# A nanobody against a VapC family toxin

The starting design is a nanobody (VHH) that meets its target, a type II toxin-antitoxin system VapC family toxin from Myxococcales, with both its loops and its framework. All structures and outcomes here are computed, not measured.

Target sequence: MRLLLDTCALLWFVDDADQLSATARQQLADGDNEVFVSVASYWEIVIKYHKGRLELPCEPDEWFSAAVAEDALLDVEAPDITALHRLGSPGEHKDPFDRLLIATASRLDLAIVTSDVRFAPYGVKVVW

Starting nanobody: EVQLVESGGGLVQAGGSLRLSCVASGIISDDSLMAWYRQPPGNERDWVATILYGITYYADSVKGRFTVSRDNAKNTLYLQMNSLEPEDTATYYCWDDRNSIWGQGTLVTVSS

Structure prediction before any mutation:
């Protein structure tokens, strides 16, 4: 499978945190799966870190680079927002970073690793 | 209700520059994802640039030539277009993701 981590799943994966579901942990550990991260998640982490809403052991750029290297993550440097305007109104799901992730996953046919039930109505594949 | 109005389009020679403006009738803020798209004659609308929290993304075809910026005090999104090529000829549209709305568009024609 080709998997895209949402921001929370990325943080929990790097931390080896118990918040990862058994299914998500199994899929991320499967060597036949490709695991992607988006620059949208990097920028969300940067914003939260500078606002004091997220603690990291080092600066966000160092943290993200190490996570990508140590866990062999595949980097999606330019979020593909071509389909963003087709996602419809964000009425119930207003987080712009989540919408960027959904647009990326939809265009690249990636399954999103997320515990957030609000992703599924957009028609993307969800793993949790 | 938010409305978007683009301006600044026109005829320009290849190698020239233009600055497009998109004025919003409502409040825009750093957490509003906004974008520029363009529709070349007889083609589909293509993504150009995005801004969110001052972070910018660009389509490969415009990287290094175009700059998107935002002035929240003026409720205005800008697109600075440099080193224009005939292939940049299109109607340029502003997009506001929060409200799922388009502007009316502004035509840019780049002559060789």
């Amino acid at each position: 499978m080709r998997l895209l981590l949402d921001t929370c799943a990325l943080l929990w994966f790097v931390d080896d945190a118990d918040q990862l579901s058994a299914t998500a942990r199994q899929q991320l550990a499967d060597g036949d799966n490709e695991v992607f991260v988006s620059v949208a998640s990097y920028w969300e982490i940067v914003i939260k870190y500078h606002k004091g809403r997220l603690e990291l052991p080092c600066e966000p750029d160092e943290w993200f680079s190490a996570a990508v290297a140590e866990d062999a993550l595949l980097d999606v440097e330019a979020p593909d927002i071509t389909a963003l305007h087709r996602l419809g109104s964000p009425g119930e799901h207003k987080d712009p970073f989540d919408r960027l992730l959904i647009a990326t996953a939809s265009r690249l046919d990636l399954a999103i690793v997320t515990s957030d039930v609000r992703f599924a109505p957009y028609g993307v594949k969800v793993v949790w | 209700e938010v409305q978007l109005v683009e301006s600044g389009g026109g005829l320009v020679q290849a190698g020239g520059s233009l600055r497009l403006s998109c004025v919003a009738s409502g409040i825009i803020s750093d957490d509003s994802l906004m974008a520029w798209y363009r529709q070349p004659p007889g083609n589909e609308r293509d993504w150009v640039a995005t801004i969110l929290y001052g972070i910018t993304y660009y389509a490969d075809s415009v990287k290094g030539r175009f700059t998107v910026s935002r002035d929240n005090a003026k409720n205005t999104l800008y697109l600075q277009m440099n080193s224009l090529e005939p292939e940049d000829t299109a109607t340029y549209y502003c997009w506001d993701d929060r409200n799922s709305i388009w502007g009316q568009g502004t035509l840019v024609t780049v002559s060789s």

Residues are numbered sequentially along each chain, without an antibody numbering scheme. The nanobody's CDR1 and CDR2 cover a mostly hydrophobic target surface that includes W43, I47, I81, P96, F97 and L100. Its framework rests against target I81 and H85, and its CDR3 forms a salt bridge with target R99. Each mutant is made from the best design so far, called the parent, and compared with it. Substitutions always refer to the nanobody.

## CDR2 packing and the CDR3 salt bridge

Y57 in CDR2 lies against target W43 and P79. What does Y57R do?

Prediction: The mutant ranks about level with the parent and is not kept. The nanobody adopts a different pose, in which arginine only grazes target P121, Y122 and G123, so the tie says little about arginine at the original site.

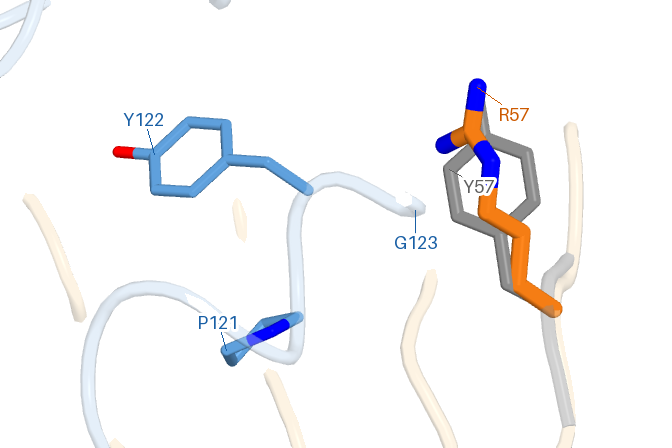
Y57R near target P121, Y122 and G123, with the old binder laid onto the new pose; in close-ups the old side chain is gray, the new one orange and target residues blue. These views use one predicted model apiece and draw its polar contacts as dashes; some don't hold up in repeat predictions, and the text doesn't count them.

D97 in CDR3 touches target L84 and makes the salt bridge with R99. What if D97K reverses its charge?

Prediction: Computed binding goes down sharply, and no reliable pose emerges. Lysine would face a positive arginine, probably turning attraction into repulsion.

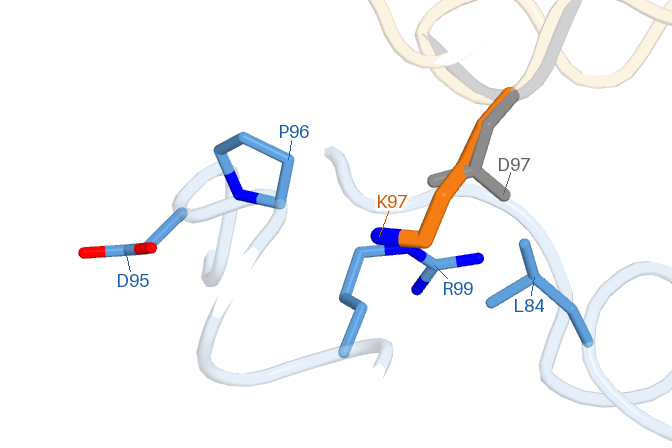
D97K laid onto the earlier pose, with target L84, D95, P96 and R99.

How does D97T, a neutral replacement for the same aspartate, compare?

Prediction: Predicted affinity falls, though less steeply. Threonine hardly reaches target R99, and the pose shifts, drawing binder L33 off target L84 and P96. A new salt bridge between binder D31 and target K51 apparently cannot make up for the lost one.

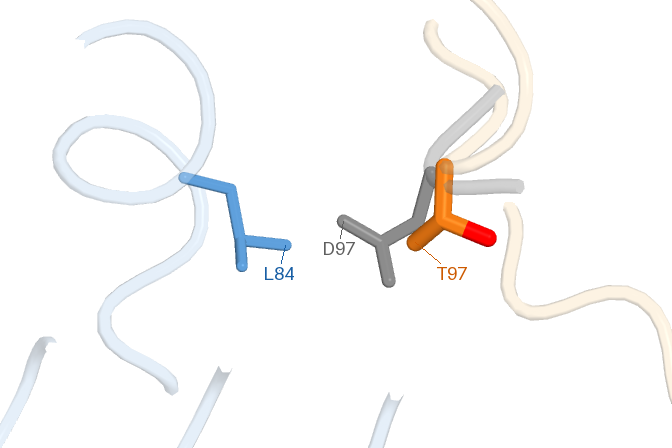
D97T near target L84, with the old binder laid onto the new pose.

What happens when Y57L puts leucine in place of the tyrosine on target W43 and P79?

Prediction: The mutant ranks better and becomes the parent. Leucine keeps the W43 contact and reaches target I81, while framework Y37 trades its hydrogen bond to the I81 backbone for bonds to the target's T82 backbone and H85. A compact hydrophobic side chain may fit here more comfortably than a ring.

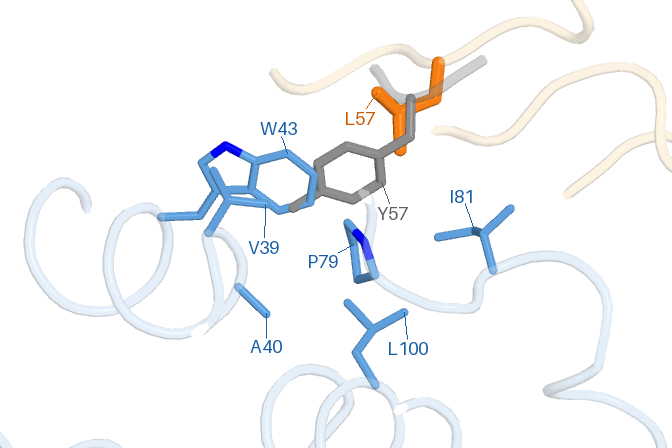
Y57L among target V39, A40, W43, P79, I81 and L100.

## The CDR3 rim

R98 in CDR3 brushes target K94. How does R98H fare?

Prediction: The predicted effect is negative. Histidine packs against K94, and binder Y37 moves its backbone hydrogen bond from target T82 back to I81. Removing a positive charge beside lysine looks reasonable, and the contacts do not explain the loss.

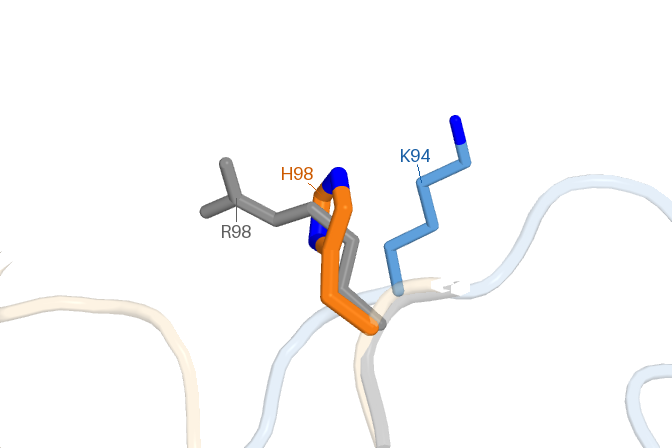
R98H beside target K94.

In this parent, S100 of CDR3 makes only light contact with target S89. What follows from S100G?

Prediction: Computed binding goes down. Glycine just skims target P90, and binder Y37 gives up its hydrogen bonds to target T82 and H85, regaining the one to I81. Glycine may leave the loop too flexible.

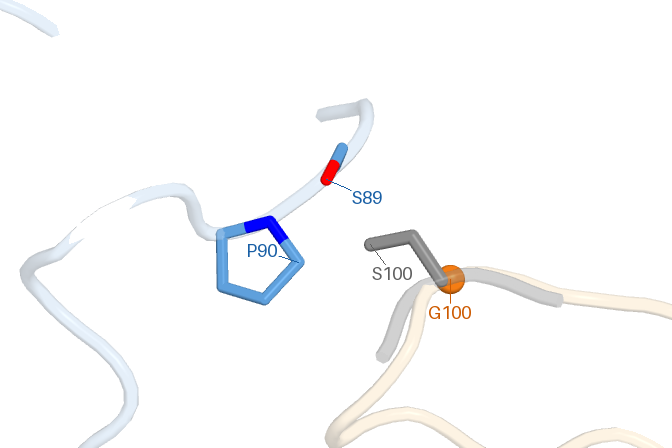
S100G near target S89 and P90.

## The CDR2 and CDR3 side chains

In CDR2, Y53 sits on target I47 and F97, and I55 on target W43. What do Y53M and I55R do together?

Prediction: The pair ranks worse. The pose changes, leaving methionine loosely near target H85, R86 and G88. The new arginine hydrogen-bonds to the R86 backbone but sits close to that residue's like charge. Losing the hydrophobic packing is a plausible cause, though neither substitution can be blamed individually.

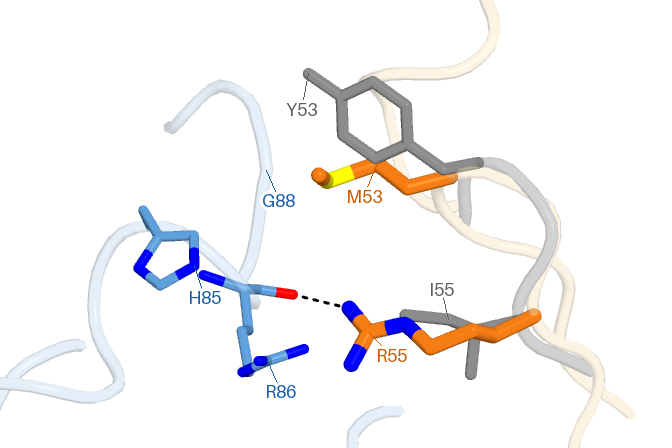
Y53M and I55R near target H85, R86 and G88, with the old binder laid onto the new pose.

D97 pairs with target R99 and touches L84, while R98 grazes target K94. What is the effect of D97Y with R98K?

Prediction: There is a large predicted loss, with no dependable pose. Tyrosine cannot form the salt bridge, which fits the other D97 mutants, but R98K may also contribute.

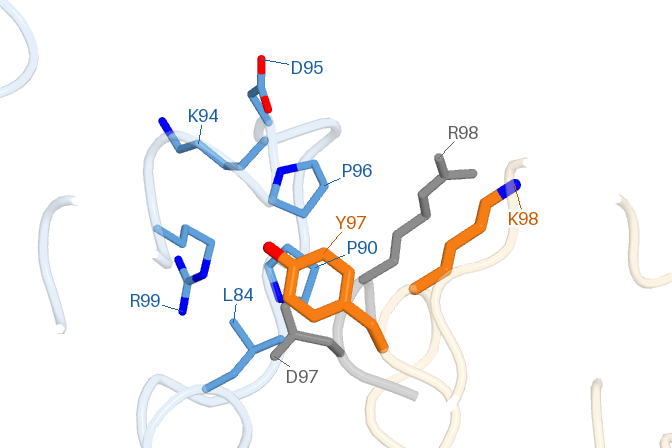
D97Y and R98K with target L84, P90, K94, D95, P96 and R99.

L57 in CDR2 contacts target W43 and I81. What does L57T change?

Prediction: Predicted affinity falls. Threonine still touches W43 but no longer I81. It is probably too short and polar to cover this surface as leucine does.

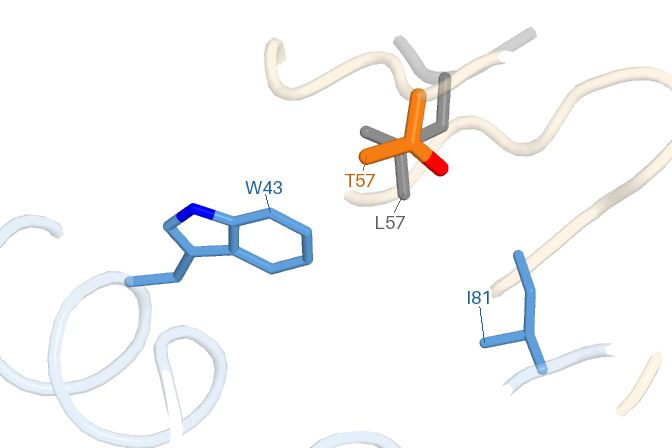
L57T with target W43 and I81.

I55 rests on target W43, and S100 lies at the edge of target S89. How does I55L combined with S100D rank?

Prediction: It ranks far worse. Leucine stays on W43, and aspartate packs against target G88 and S89, hydrogen-bonding to the S89 backbone. These added contacts do not account for the result, although partly burying a charge without a partner could be costly.

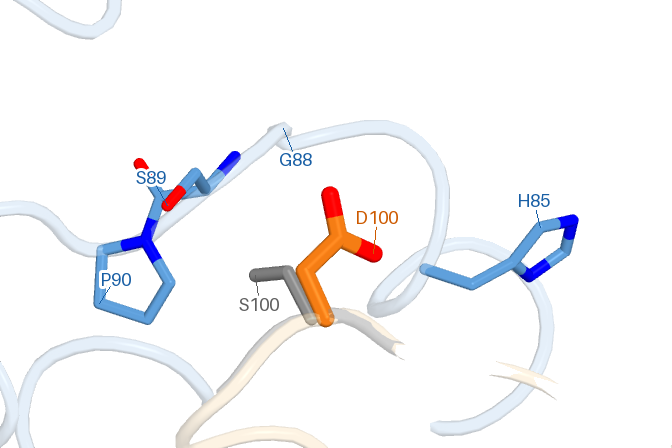
S100D with target H85, G88, S89 and P90.

What does I55L do alone to the contact with target W43?

Prediction: The predicted effect is negative, but milder than for the pair, suggesting that S100D adds a penalty there. Leucine still meets W43, yet the pose shifts and binder L57 loses target I81. The two isomers branch differently, and that shape seems to matter.

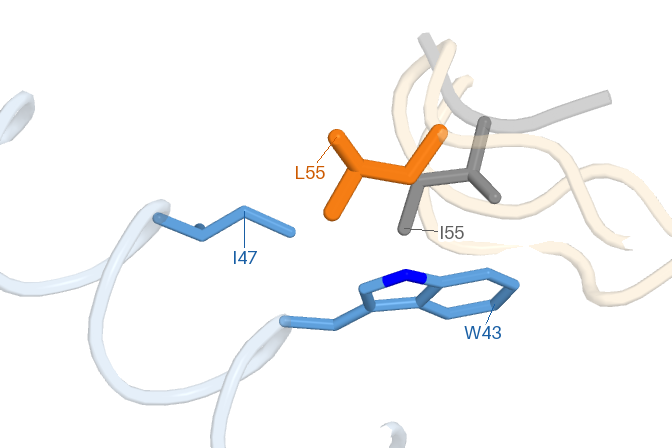
I55L with target W43 and I47.

## The hydrophobic centre

L33 in CDR1 nestles against target L84 and L100. What comes of L33P?

Prediction: Computed binding drops steeply, and the nanobody cannot be placed with confidence. Proline has less reach and restricts the backbone, so it may disturb both the packing and the loop.

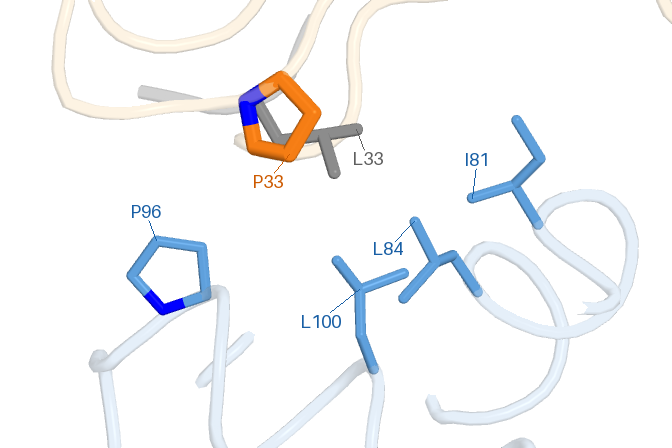
L33P with target I81, L84, P96 and L100.

L52 in CDR2 covers target P96 and F97, and R98 lightly touches target K94. What about L52G together with R98Y?

Prediction: The result is a large predicted loss, without a trustworthy pose. Glycine would leave a gap over P96 and F97, but its effect cannot be separated from that of the tyrosine.

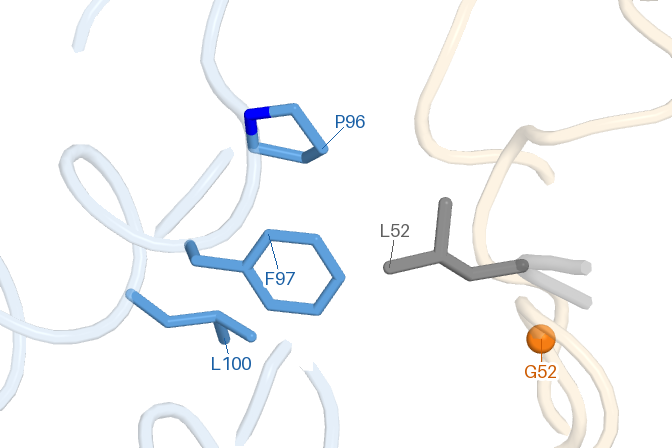
L52G with target P96, F97 and L100.

T50 in CDR2 leans on target I81. What does T50M do there?

Prediction: Predicted affinity rises, and this mutant becomes the parent. Methionine also packs on I81, and its longer, nonpolar side chain probably fills the space better. Binder L57 moves from target W43 to P79. Binder Y37 returns to the I81 backbone and loses its hydrogen bonds to target T82 and H85, so those bonds appear dispensable.

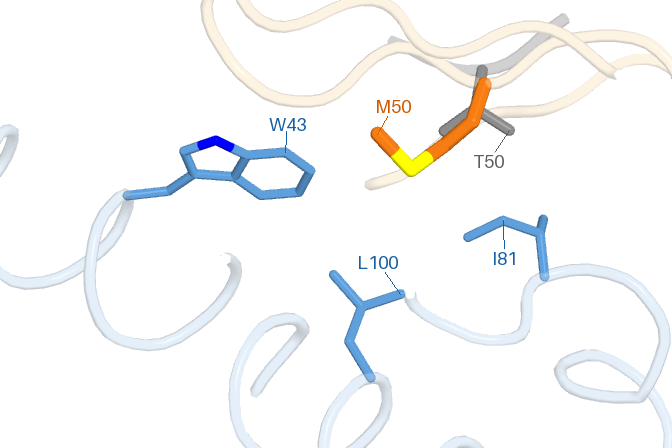
T50M with target W43, I81 and L100.

## The CDR3 edge and the CDR1 and CDR2 loops

S32 in CDR1 has no lasting contact with the target, and R98 only skims target K94. How do S32N and R98H fare together?

Prediction: They bring a predicted gain, and both are carried forward. Histidine packs on K94, while asparagine also stays clear of the target. R98H alone ranked worse before T50M was present, so the gain could reflect S32N, the changed parent or the combination. The contacts do not settle it.

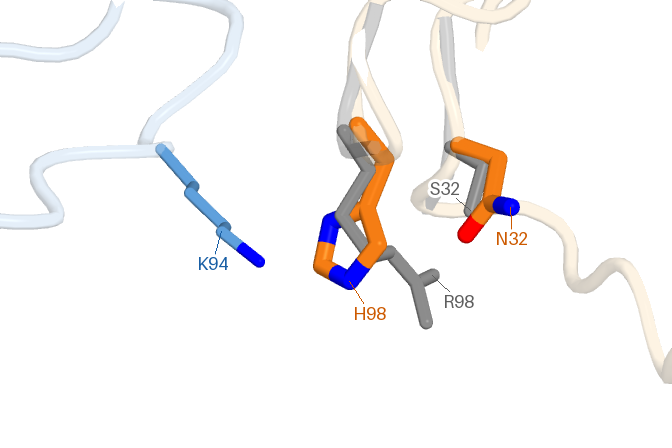
R98H and S32N, with target K94.

G54 in CDR2 makes no consistent target contact. What happens with G54W?

Prediction: Computed binding is essentially unchanged, and the parent stays. Tryptophan packs against target V46 and I47, but framework D46 loses its hydrogen bond to target T82. The gain and loss may cancel.

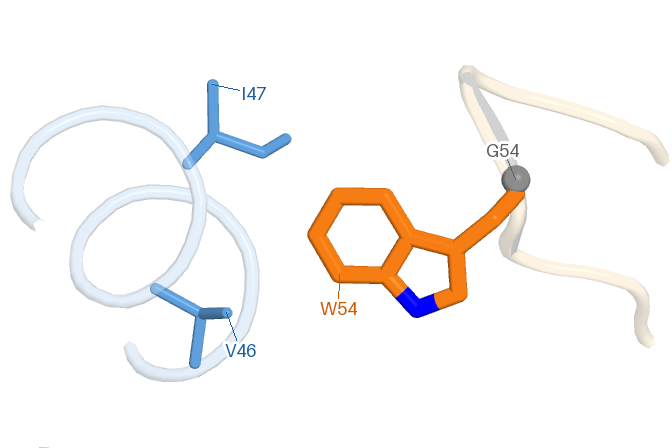
G54W with target V46 and I47.

I55 still sits on target W43. What is the effect of I55V?

Prediction: Predicted affinity falls sharply. Valine keeps the W43 contact, so the contacts alone do not explain so large a drop. Taken with I55L, this suggests that the site needs both the length and the branching of isoleucine.

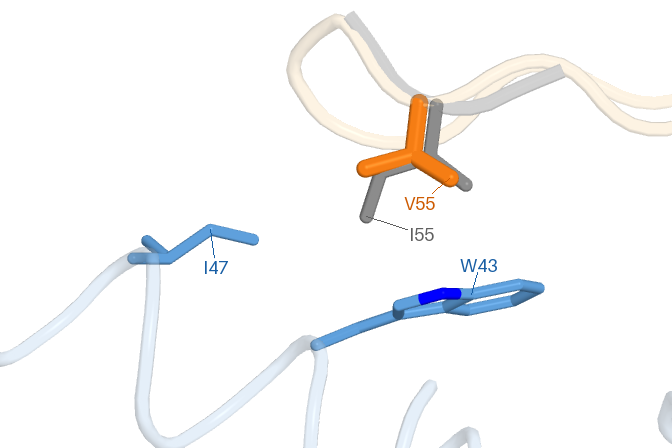
I55V with target W43 and I47.

## What the target wants from a binder

The best design carries S32N, T50M, Y57L and R98H. It ranks far better than the start and has a confidently predicted interface.

Final nanobody: EVQLVESGGGLVQAGGSLRLSCVASGIISDDNLMAWYRQPPGNERDWVAMILYGITLYADSVKGRFTVSRDNAKNTLYLQMNSLEPEDTATYYCWDDHNSIWGQGTLVTVSS

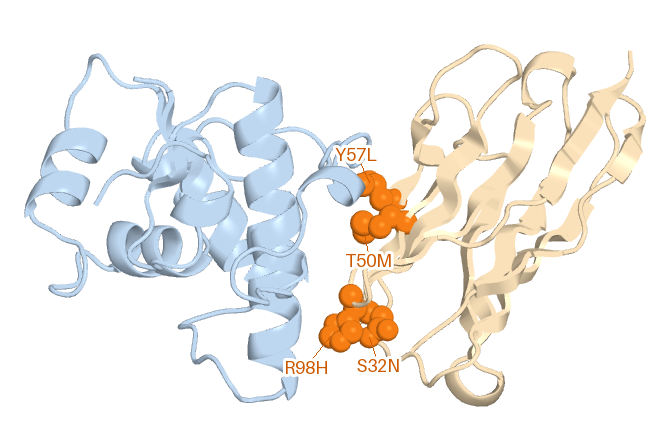
The final complex, with the target pale blue, the binder pale orange and side chains that differ from the start as orange spheres.

The predictions favor closely fitted hydrophobic side chains: binder L33 on target L84, P96 and L100, binder M50 on target I81, binder I55 on target W43, and binder L57 on target W43 and P79. Binder L52 and Y53 cover target P96, F97 and I47, though each was changed only as part of a pair. Framework Y37, W47 and W102, with W95 of CDR3, hold the target's I81, T82 and H85 in the model but were never varied.

Among polar contacts, the predictions favor aspartate at binder position 97, opposite target R99, and serine at position 100, beside target S89. Binder H98 against target K94 is supported only in the company of N32 and M50.

They weigh against removing the negative charge at binder position 97, proline at 33, threonine at 57, glycine or probably aspartate at 100, and even conservative replacements for I55. Extra contacts alone, as with G54W, do not assure a predicted gain.